Engineer: The site on this target, the bacterial addiction module antitoxin RelB, is mostly helical and mixes greasy side chains with charged and polar ones. How does a nanobody cover the greasy parts without burying polar groups that then lack a partner? Here are the sequences, numbered sequentially along each chain rather than by an antibody scheme.

Target: MLESRVQEGKKGMTYGVEYLTVVQREDIPRLDTAIFMNAKKAIETKLQTAPAVFGKPLRQSLKGHRSLRVEDYRIVYRVESDIVVIIAMRHRRDVYHIAEMRV

Starting nanobody: EVQLVESGGGLVQTGGSLRLSCTASGSISDFFFMGWYRQVPGTQYELVAGIISFIGTFYEDSVKGRFTISRDNAKNTLYLQMNSLKPEDTGMYYCAGRHLGLKKLSWGQGTQVTVSS

In silico complex, binder last:
């Protein structure tokens, strides 16, 4: 009972977001407008609030990372304390290979 | 459609400086990404500096510390301050961006930068 009240008391917790330099240089400028706006909204509403609830956990070479779907794109990230670190933002076809090269 | 027009290129000696300008026909605040690309003939376009709304600025490693990107929303202008220029910086420089109302990357016509020995 006390544990559930404490968990409910976490309402309003917000995670910081950090982007790898390579994401800023290579991934984001390639996004079209709709994907960028949807990715921004998904990061703000899902990853900054409950990054361990949203997204799917990844395995093997990307163990410890998670993947969030944005249309045909994926955001690969990891959670470090109260910070979400964005590893890749690419089309589902390419994203996991690219993320593997960055971890 | 939004037009981008570059200016400020020219011939300069090694170690010199140039300031490139890129003026937009519409509001540059409607771009979520703006940047400067350069191309040496026969090569691919290289993104040398960029601004991403709500995130920040970034630079290609070879220009970091020498080039500074900035923008002035009131003047609808993107700038590239280029210091300590090297012959390797020679190329055609293009302003480009992703406008919120358009699907494709918008490009300017380019301005030539030539750095002599």
């Amino acid at each position: 009972m006390l544990e559930s009240r404490v968990q409910e008391g976490k309402k309003g917790m917000t995670y910081g977001v950090e982007y790898l330099t390579v994401v800023q240089r290579e991934d984001i400028p390639r996004l079209d407008t709709a994907i960028f706006m949807n990715a921004k909204k998904a990061i703000e509403t899902k990853l900054q609030t409950a990054p361990a609830v949203f997204g799917k956990p990844l395995r093997q070479s990307l163990k410890g990372h998670r993947s969030l779907r944005v249309e045909d794109y994926r955001i690969v990230y990891r959670v470090e304390s109260d910070i979400v670190v964005i590893i890749a933002m690419r089309h589902r076809r390419d994203v996991y290979h690219i993320a593997e090269m960055r971890v | 459609e939004v037009q981008l027009v570059e200016s400020g290129g020219g011939l300069v000696q090694t170690g010199g400086s140039l300031r490139l300008s890129c003026t937009a026909s519409g509001s540059i605040s409607d771009f979520f990404f703006m940047g400067w690309y350069r191309q040496v003939p026969g090569t691919q376009y290289e993104l040398v500096a960029g601004i991403i709304s709500f995130i920040g600025t970034f630079y290609e490693d070879s220009v970091k510390g020498r080039f500074t990107i900035s923008r002035d929303n009131a003047k609808n202008t993107l700038y590239l301050q280029m210091n300590s220029l090297k012959p390797e910086d020679t190329g055609m420089y293009y302003c480009a961006g992703r406008h919120l109302g358009l699907k494709k990357l918008s490009w300017g016509q380019g301005t030539q930068v030539t750095v002599s020995s």

Analyst: Every structure and binding outcome here is computed, and none is measured. At the start, the binder's CDR1 lies against target Pro29, Asp32, Thr33 and Phe36, and CDR2 covers target Tyr19, Gln24, Arg25, Ile28, Phe36 and Lys40. CDR3 hydrogen-bonds to target Pro29 and Thr33 and touches Arg30 and Met37. Each mutant is compared with the template, the best nanobody so far.

Engineer: What does F58Y/L100I do, in CDR2 and CDR3?

Analyst: It is predicted to weaken binding. In the template, Phe58 rests on target Gln24 and Arg25, and Leu100 on target Thr33 and Met37. The mutant has no reliable pose, so the added hydroxyl and the shifted branch cannot be judged separately.

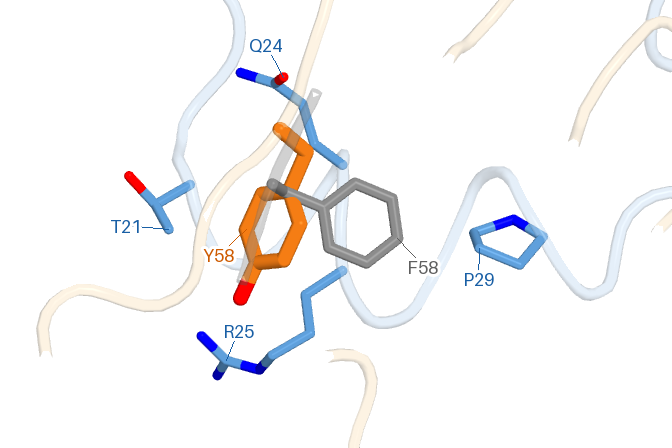
F58Y near target Thr21, Gln24, Arg25 and Pro29, with the old side chain gray, the new one orange and target residues blue. The close-ups each come from a single predicted structure, whose polar contacts are dashed; the text goes by what most predictions agree on, which may be fewer bonds.

Engineer: And S53N, in CDR2?

Analyst: The modelled interaction is essentially unchanged. Serine and asparagine both just graze target Phe36. A salt bridge appears between binder Glu60 and target Arg25 without evident benefit, and the template stays.

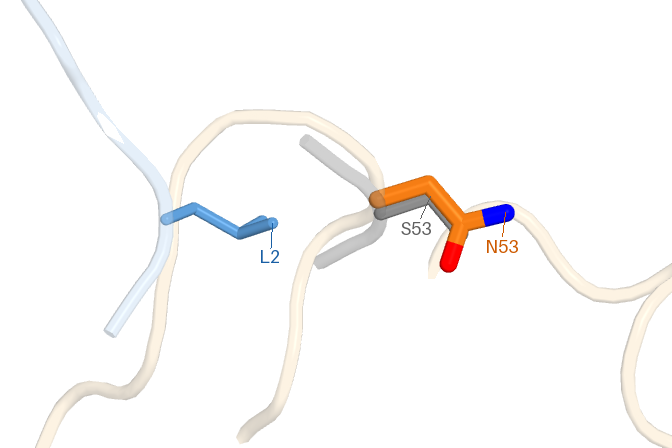
S53N, with target Leu2.

Engineer: What about F32R, in CDR1?

Analyst: That is predicted to destabilize the complex severely. Phe32 lies against target Asp32, Thr33 and Phe36, whereas arginine yields no trustworthy pose. A flexible, charged chain is probably a poor substitute for a flat ring here.

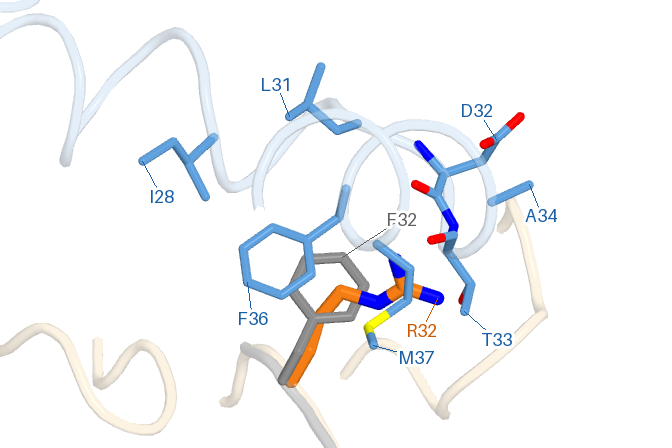
F32R laid onto the template's pose, near target Ile28, Asp32, Thr33 and Phe36.

Engineer: How does F54G fare, in CDR2?

Analyst: It is predicted to strengthen binding and becomes the template. Phe54 leans on target Lys40, while glycine makes no lasting contact, but binder Phe32 now reaches target Ile28. Losing the ring, or gaining backbone freedom, may let the loops settle better.

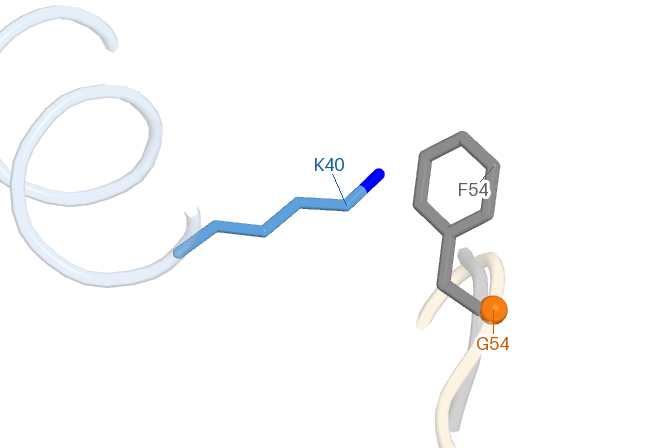
F54G, with target Lys40.

Engineer: What follows from F32L?

Analyst: The modelled interaction gets much weaker. The template's Phe32 touches target Ile28, Thr33 and Phe36, and leucine gives no dependable placement. Hydrophobicity alone seems insufficient without the ring's breadth.

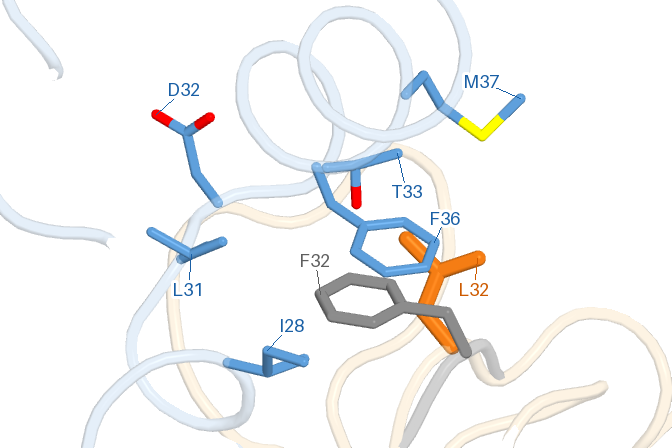
F32L laid onto the template's pose, near target Ile28, Thr33 and Phe36.

Engineer: What about R98K/L100W, both in CDR3?

Analyst: The pair is predicted to destabilize the complex. Arg98 hydrogen-bonds to the target's Pro29 backbone and rests against Pro29 and Arg30; lysine bonds to the Pro29 and Leu31 backbones but loses that packing. Trp100 keeps leucine's contacts with target Thr33 and Met37. Elsewhere, binder Leu47 gains target Arg25, binder Ile52 gains target Phe36, and binder Ile55 loses target Gln24. Either substitution could be responsible.

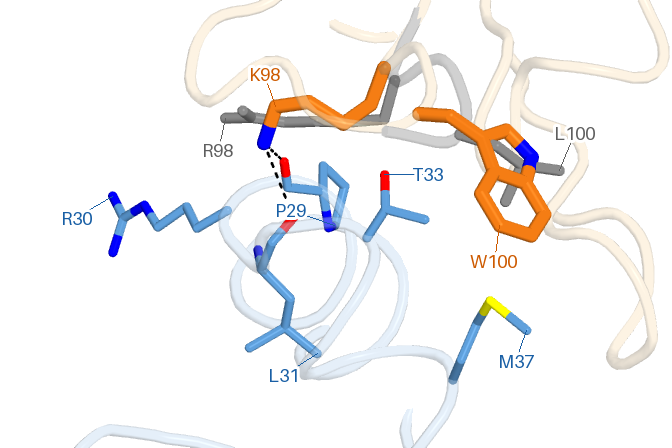
R98K/L100W, with target Pro29, Arg30, Leu31, Thr33 and Met37.

Engineer: And F32A?

Analyst: Binding is predicted to weaken sharply, and the pose becomes uncertain. A methyl group presumably cannot span target Ile28, Thr33 and Phe36 as the ring does.

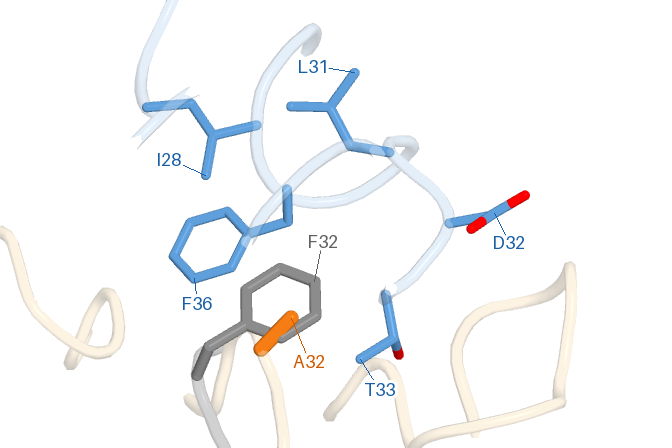
F32A, with target Ile28, Thr33 and Phe36.

Engineer: How about R98Y?

Analyst: It is predicted to destabilize the complex greatly, leaving no credible pose. Arginine's long, flexible chain lies along target Pro29 and Arg30 and bonds to the backbone there. A rigid phenol probably cannot do both.

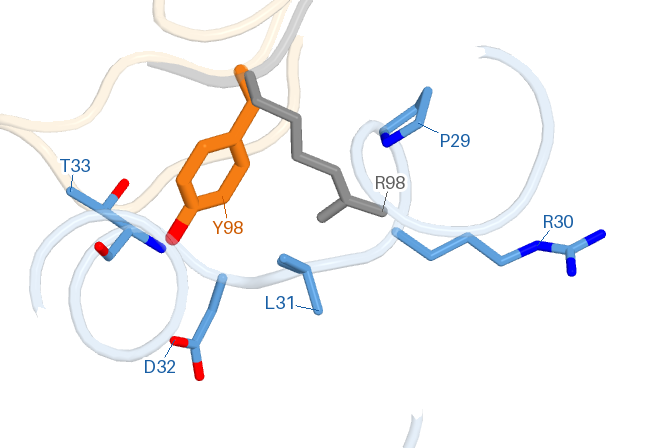
R98Y laid onto the template's pose, near target Pro29, Arg30 and Leu31.

Engineer: What does L102I do, in CDR3?

Analyst: It is predicted to leave binding about the same, so the template stands. Leucine only brushes target Thr33, while Ile102 hydrogen-bonds to it through the binder's backbone, a bond that needs no particular side chain.

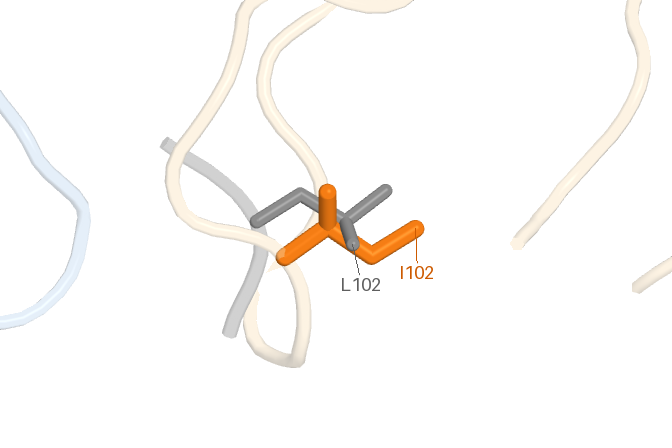
L102I, with no target residue close enough to be drawn.

Engineer: And F58T/L102Q?

Analyst: The modelled interaction gets weaker. Thr58 still touches target Gln24 and Arg25, and Gln102 gains a backbone hydrogen bond to target Thr33, but binder Phe32 loses target Ile28. Threonine's smaller surface may support the interface less well, though its effect is not isolated.

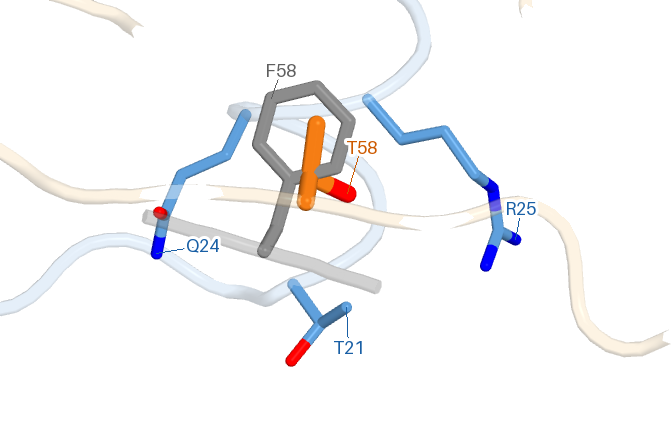
F58T, with target Thr21, Gln24 and Arg25.

Engineer: What about F32W?

Analyst: It is predicted to stabilize the complex greatly, and it becomes the template. Tryptophan keeps phenylalanine's contacts with target Ile28, Thr33 and Phe36 and adds a hydrogen bond to Thr33. Indole offers a broader face and an NH donor, which plausibly suits a greasy patch with a polar edge. A need for aromatic surface would also explain the arginine, leucine and alanine results.

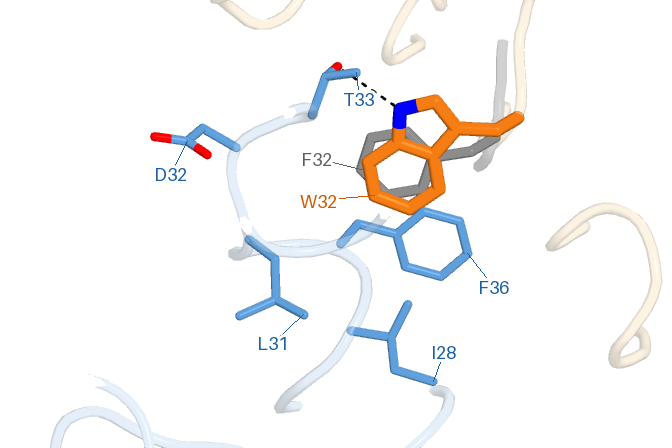
F32W, with target Ile28, Thr33 and Phe36.

Engineer: How does I55Y fare, in CDR2?

Analyst: It is predicted to weaken binding drastically. Ile55 nestles among target Tyr19, Gln24 and Phe36, and tyrosine gives no reliable pose. The space may be too tight for a long ring with a polar tip.

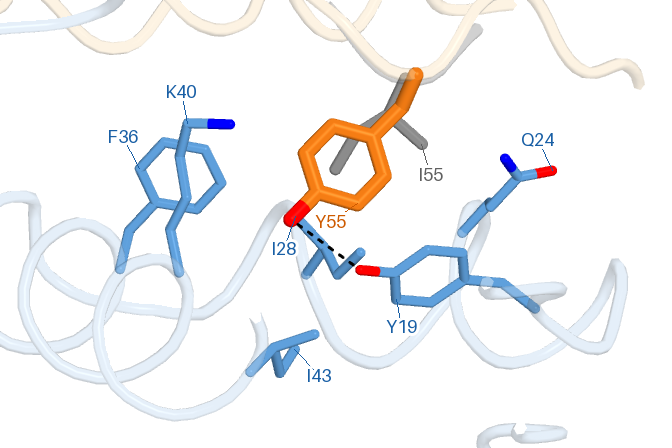
I55Y, with target Tyr19, Gln24, Phe36 and Lys40.

Engineer: And L100V/L102S?

Analyst: The modelled interaction hardly moves, and the template is kept. Leu100 rests on target Met37, whereas valine only skims Thr33 and Met37; binder Trp32 picks up Met37, perhaps compensating. Ser102 retains the backbone hydrogen bond to target Thr33 that Leu102 makes in this template.

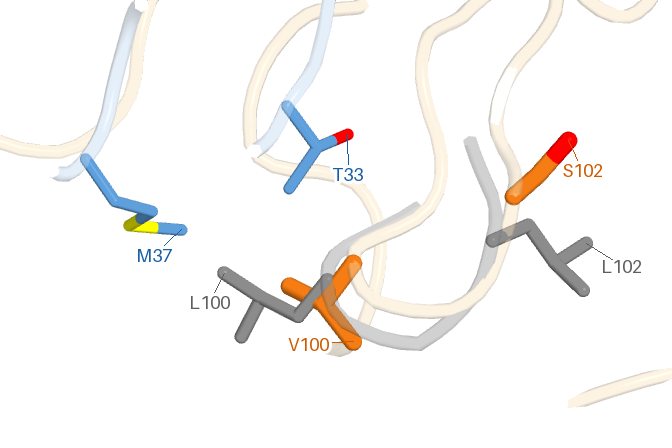
L100V/L102S, with target Thr33 and Met37.

Engineer: What comes of G56S/R98M, in CDR2 and CDR3?

Analyst: Together they are predicted to destabilize the complex severely, with no dependable pose. In the template, Gly56 grazes target Gln24, and Arg98 bonds to the backbones of target Pro29 and Leu31. Methionine's side chain cannot donate those bonds, but serine might also crowd or stiffen CDR2.

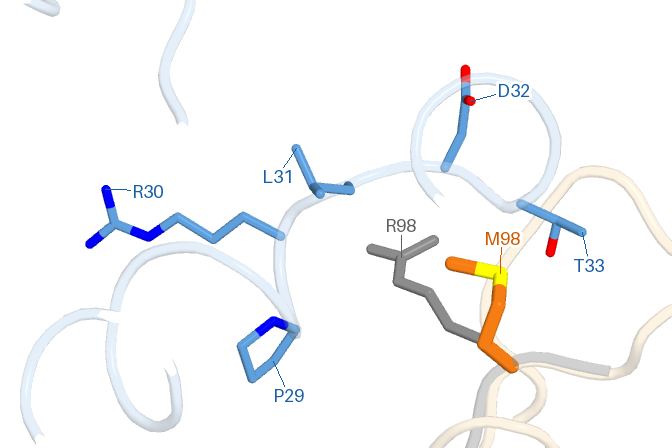
R98M laid onto the template's pose, near target Pro29, Arg30 and Leu31.

Engineer: What about G101S/K104G, both in CDR3?

Analyst: This pair is predicted to strengthen binding, and both substitutions pass into the template. Neither position touches the target consistently, before or after, and binder Leu102 loses its backbone bond to target Thr33. The contacts do not explain the gain; altered loop shape or charge is only a guess.

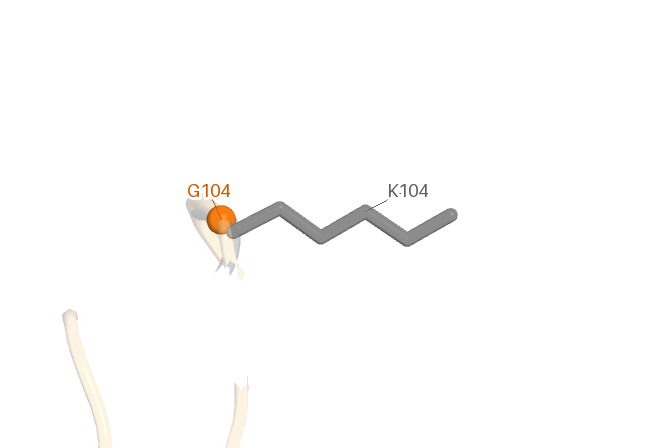
K104G, with no target residue close enough to be drawn.

Engineer: And F33A/I52K, in CDR1 and CDR2?

Analyst: The modelled interaction gets far weaker, and no convincing pose emerges. The template's Phe33 covers target Pro29, and Ile52 meets target Gln24, Ile28 and Phe36. The mutant removes a ring and brings charge to a largely greasy patch, either of which could be costly.

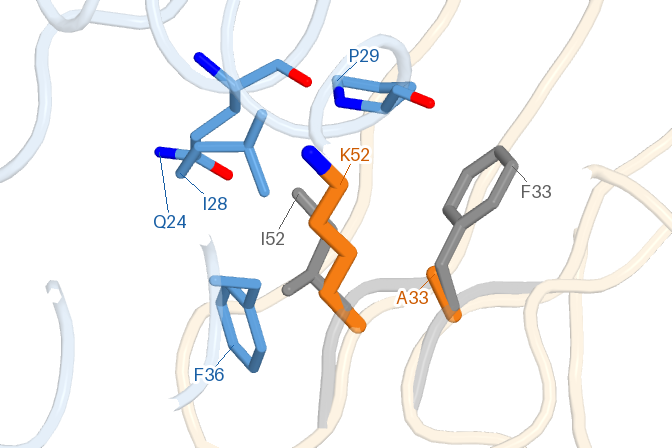
F33A/I52K laid onto the template's pose, near target Gln24, Ile28, Pro29 and Phe36.

Engineer: What does F58W do?

Analyst: It is predicted to destabilize the complex substantially. Phe58 lies across target Gln24, Arg25 and Pro29, while tryptophan touches Thr21 and Arg25 instead. The binder's framework Leu47 also loses target Pro29. The larger ring apparently cannot occupy the same seat.

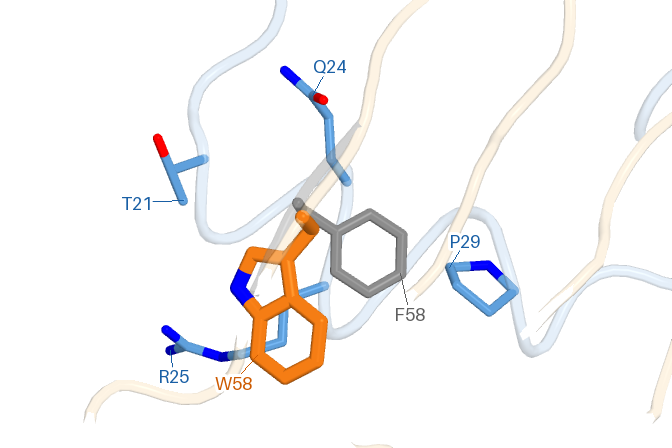
F58W, with target Thr21, Gln24, Arg25 and Pro29.

Engineer: And F58G?

Analyst: Binding is predicted to weaken greatly, with the placement uncertain. Glycine has no side chain to lay over target Gln24, Arg25 and Pro29. Alongside tryptophan, and less directly the paired tyrosine and threonine mutants, this suggests phenylalanine's size and shape matter.

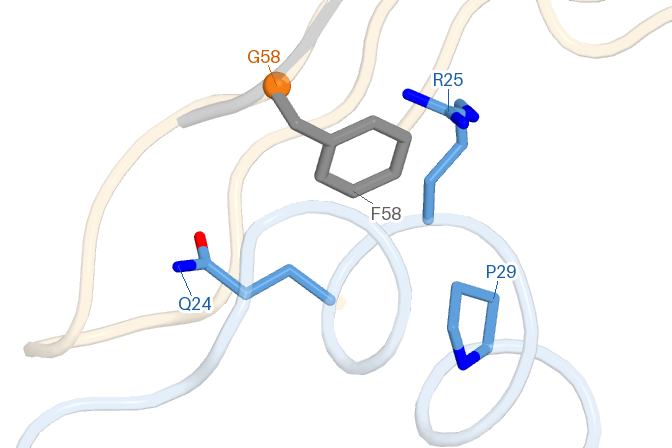
F58G laid onto the template's pose, near target Gln24, Arg25 and Pro29.

Engineer: Which design is best overall?

Analyst: The one carrying F32W/F54G/G101S/K104G. It is predicted to bind far more strongly than the starting nanobody, and its modelled interface is confident.

Final nanobody: EVQLVESGGGLVQTGGSLRLSCTASGSISDFWFMGWYRQVPGTQYELVAGIISGIGTFYEDSVKGRFTISRDNAKNTLYLQMNSLKPEDTGMYYCAGRHLSLKGLSWGQGTQVTVSS

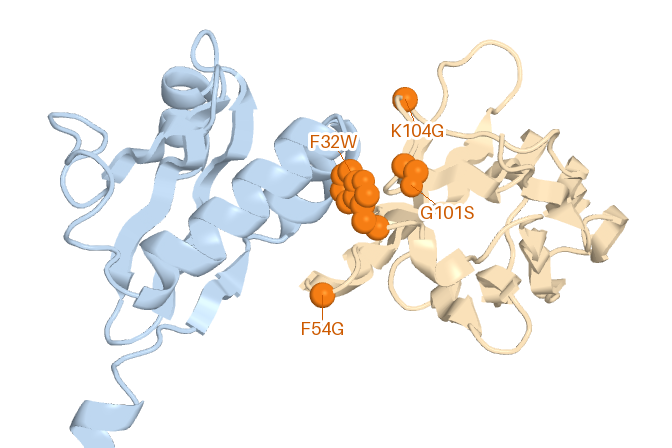
The whole final complex, with the target pale blue, the binder pale orange and side chains that differ from the start as orange spheres.

Engineer: So what does this target want from a binder?

Analyst: The predictions favor a broad aromatic at binder position 32, preferably tryptophan, covering target Ile28 and Phe36 and hydrogen-bonding to Thr33. They favor phenylalanine at 58 over target Gln24, Arg25 and Pro29, and compact isoleucine at 55 beside target Tyr19 and Phe36. Arginine is favored at 98, bonding to the target backbone at Pro29 and Leu31.

Binder Phe33 and Leu47 on target Pro29, Ile52 on target Ile28 and Phe36, and the His99 backbone bond to target Thr33 complete the core, though none is varied alone. Glycine is preferred to phenylalanine at 54, and Ser101 with Gly104 is favored as a pair. Positions 53 and 102 look tolerant, and 100 accepts valine alongside Ser102.

The predictions argue against small, aliphatic or charged residues at 32, tyrosine at 55 or 98, and either enlarging or removing the ring at 58.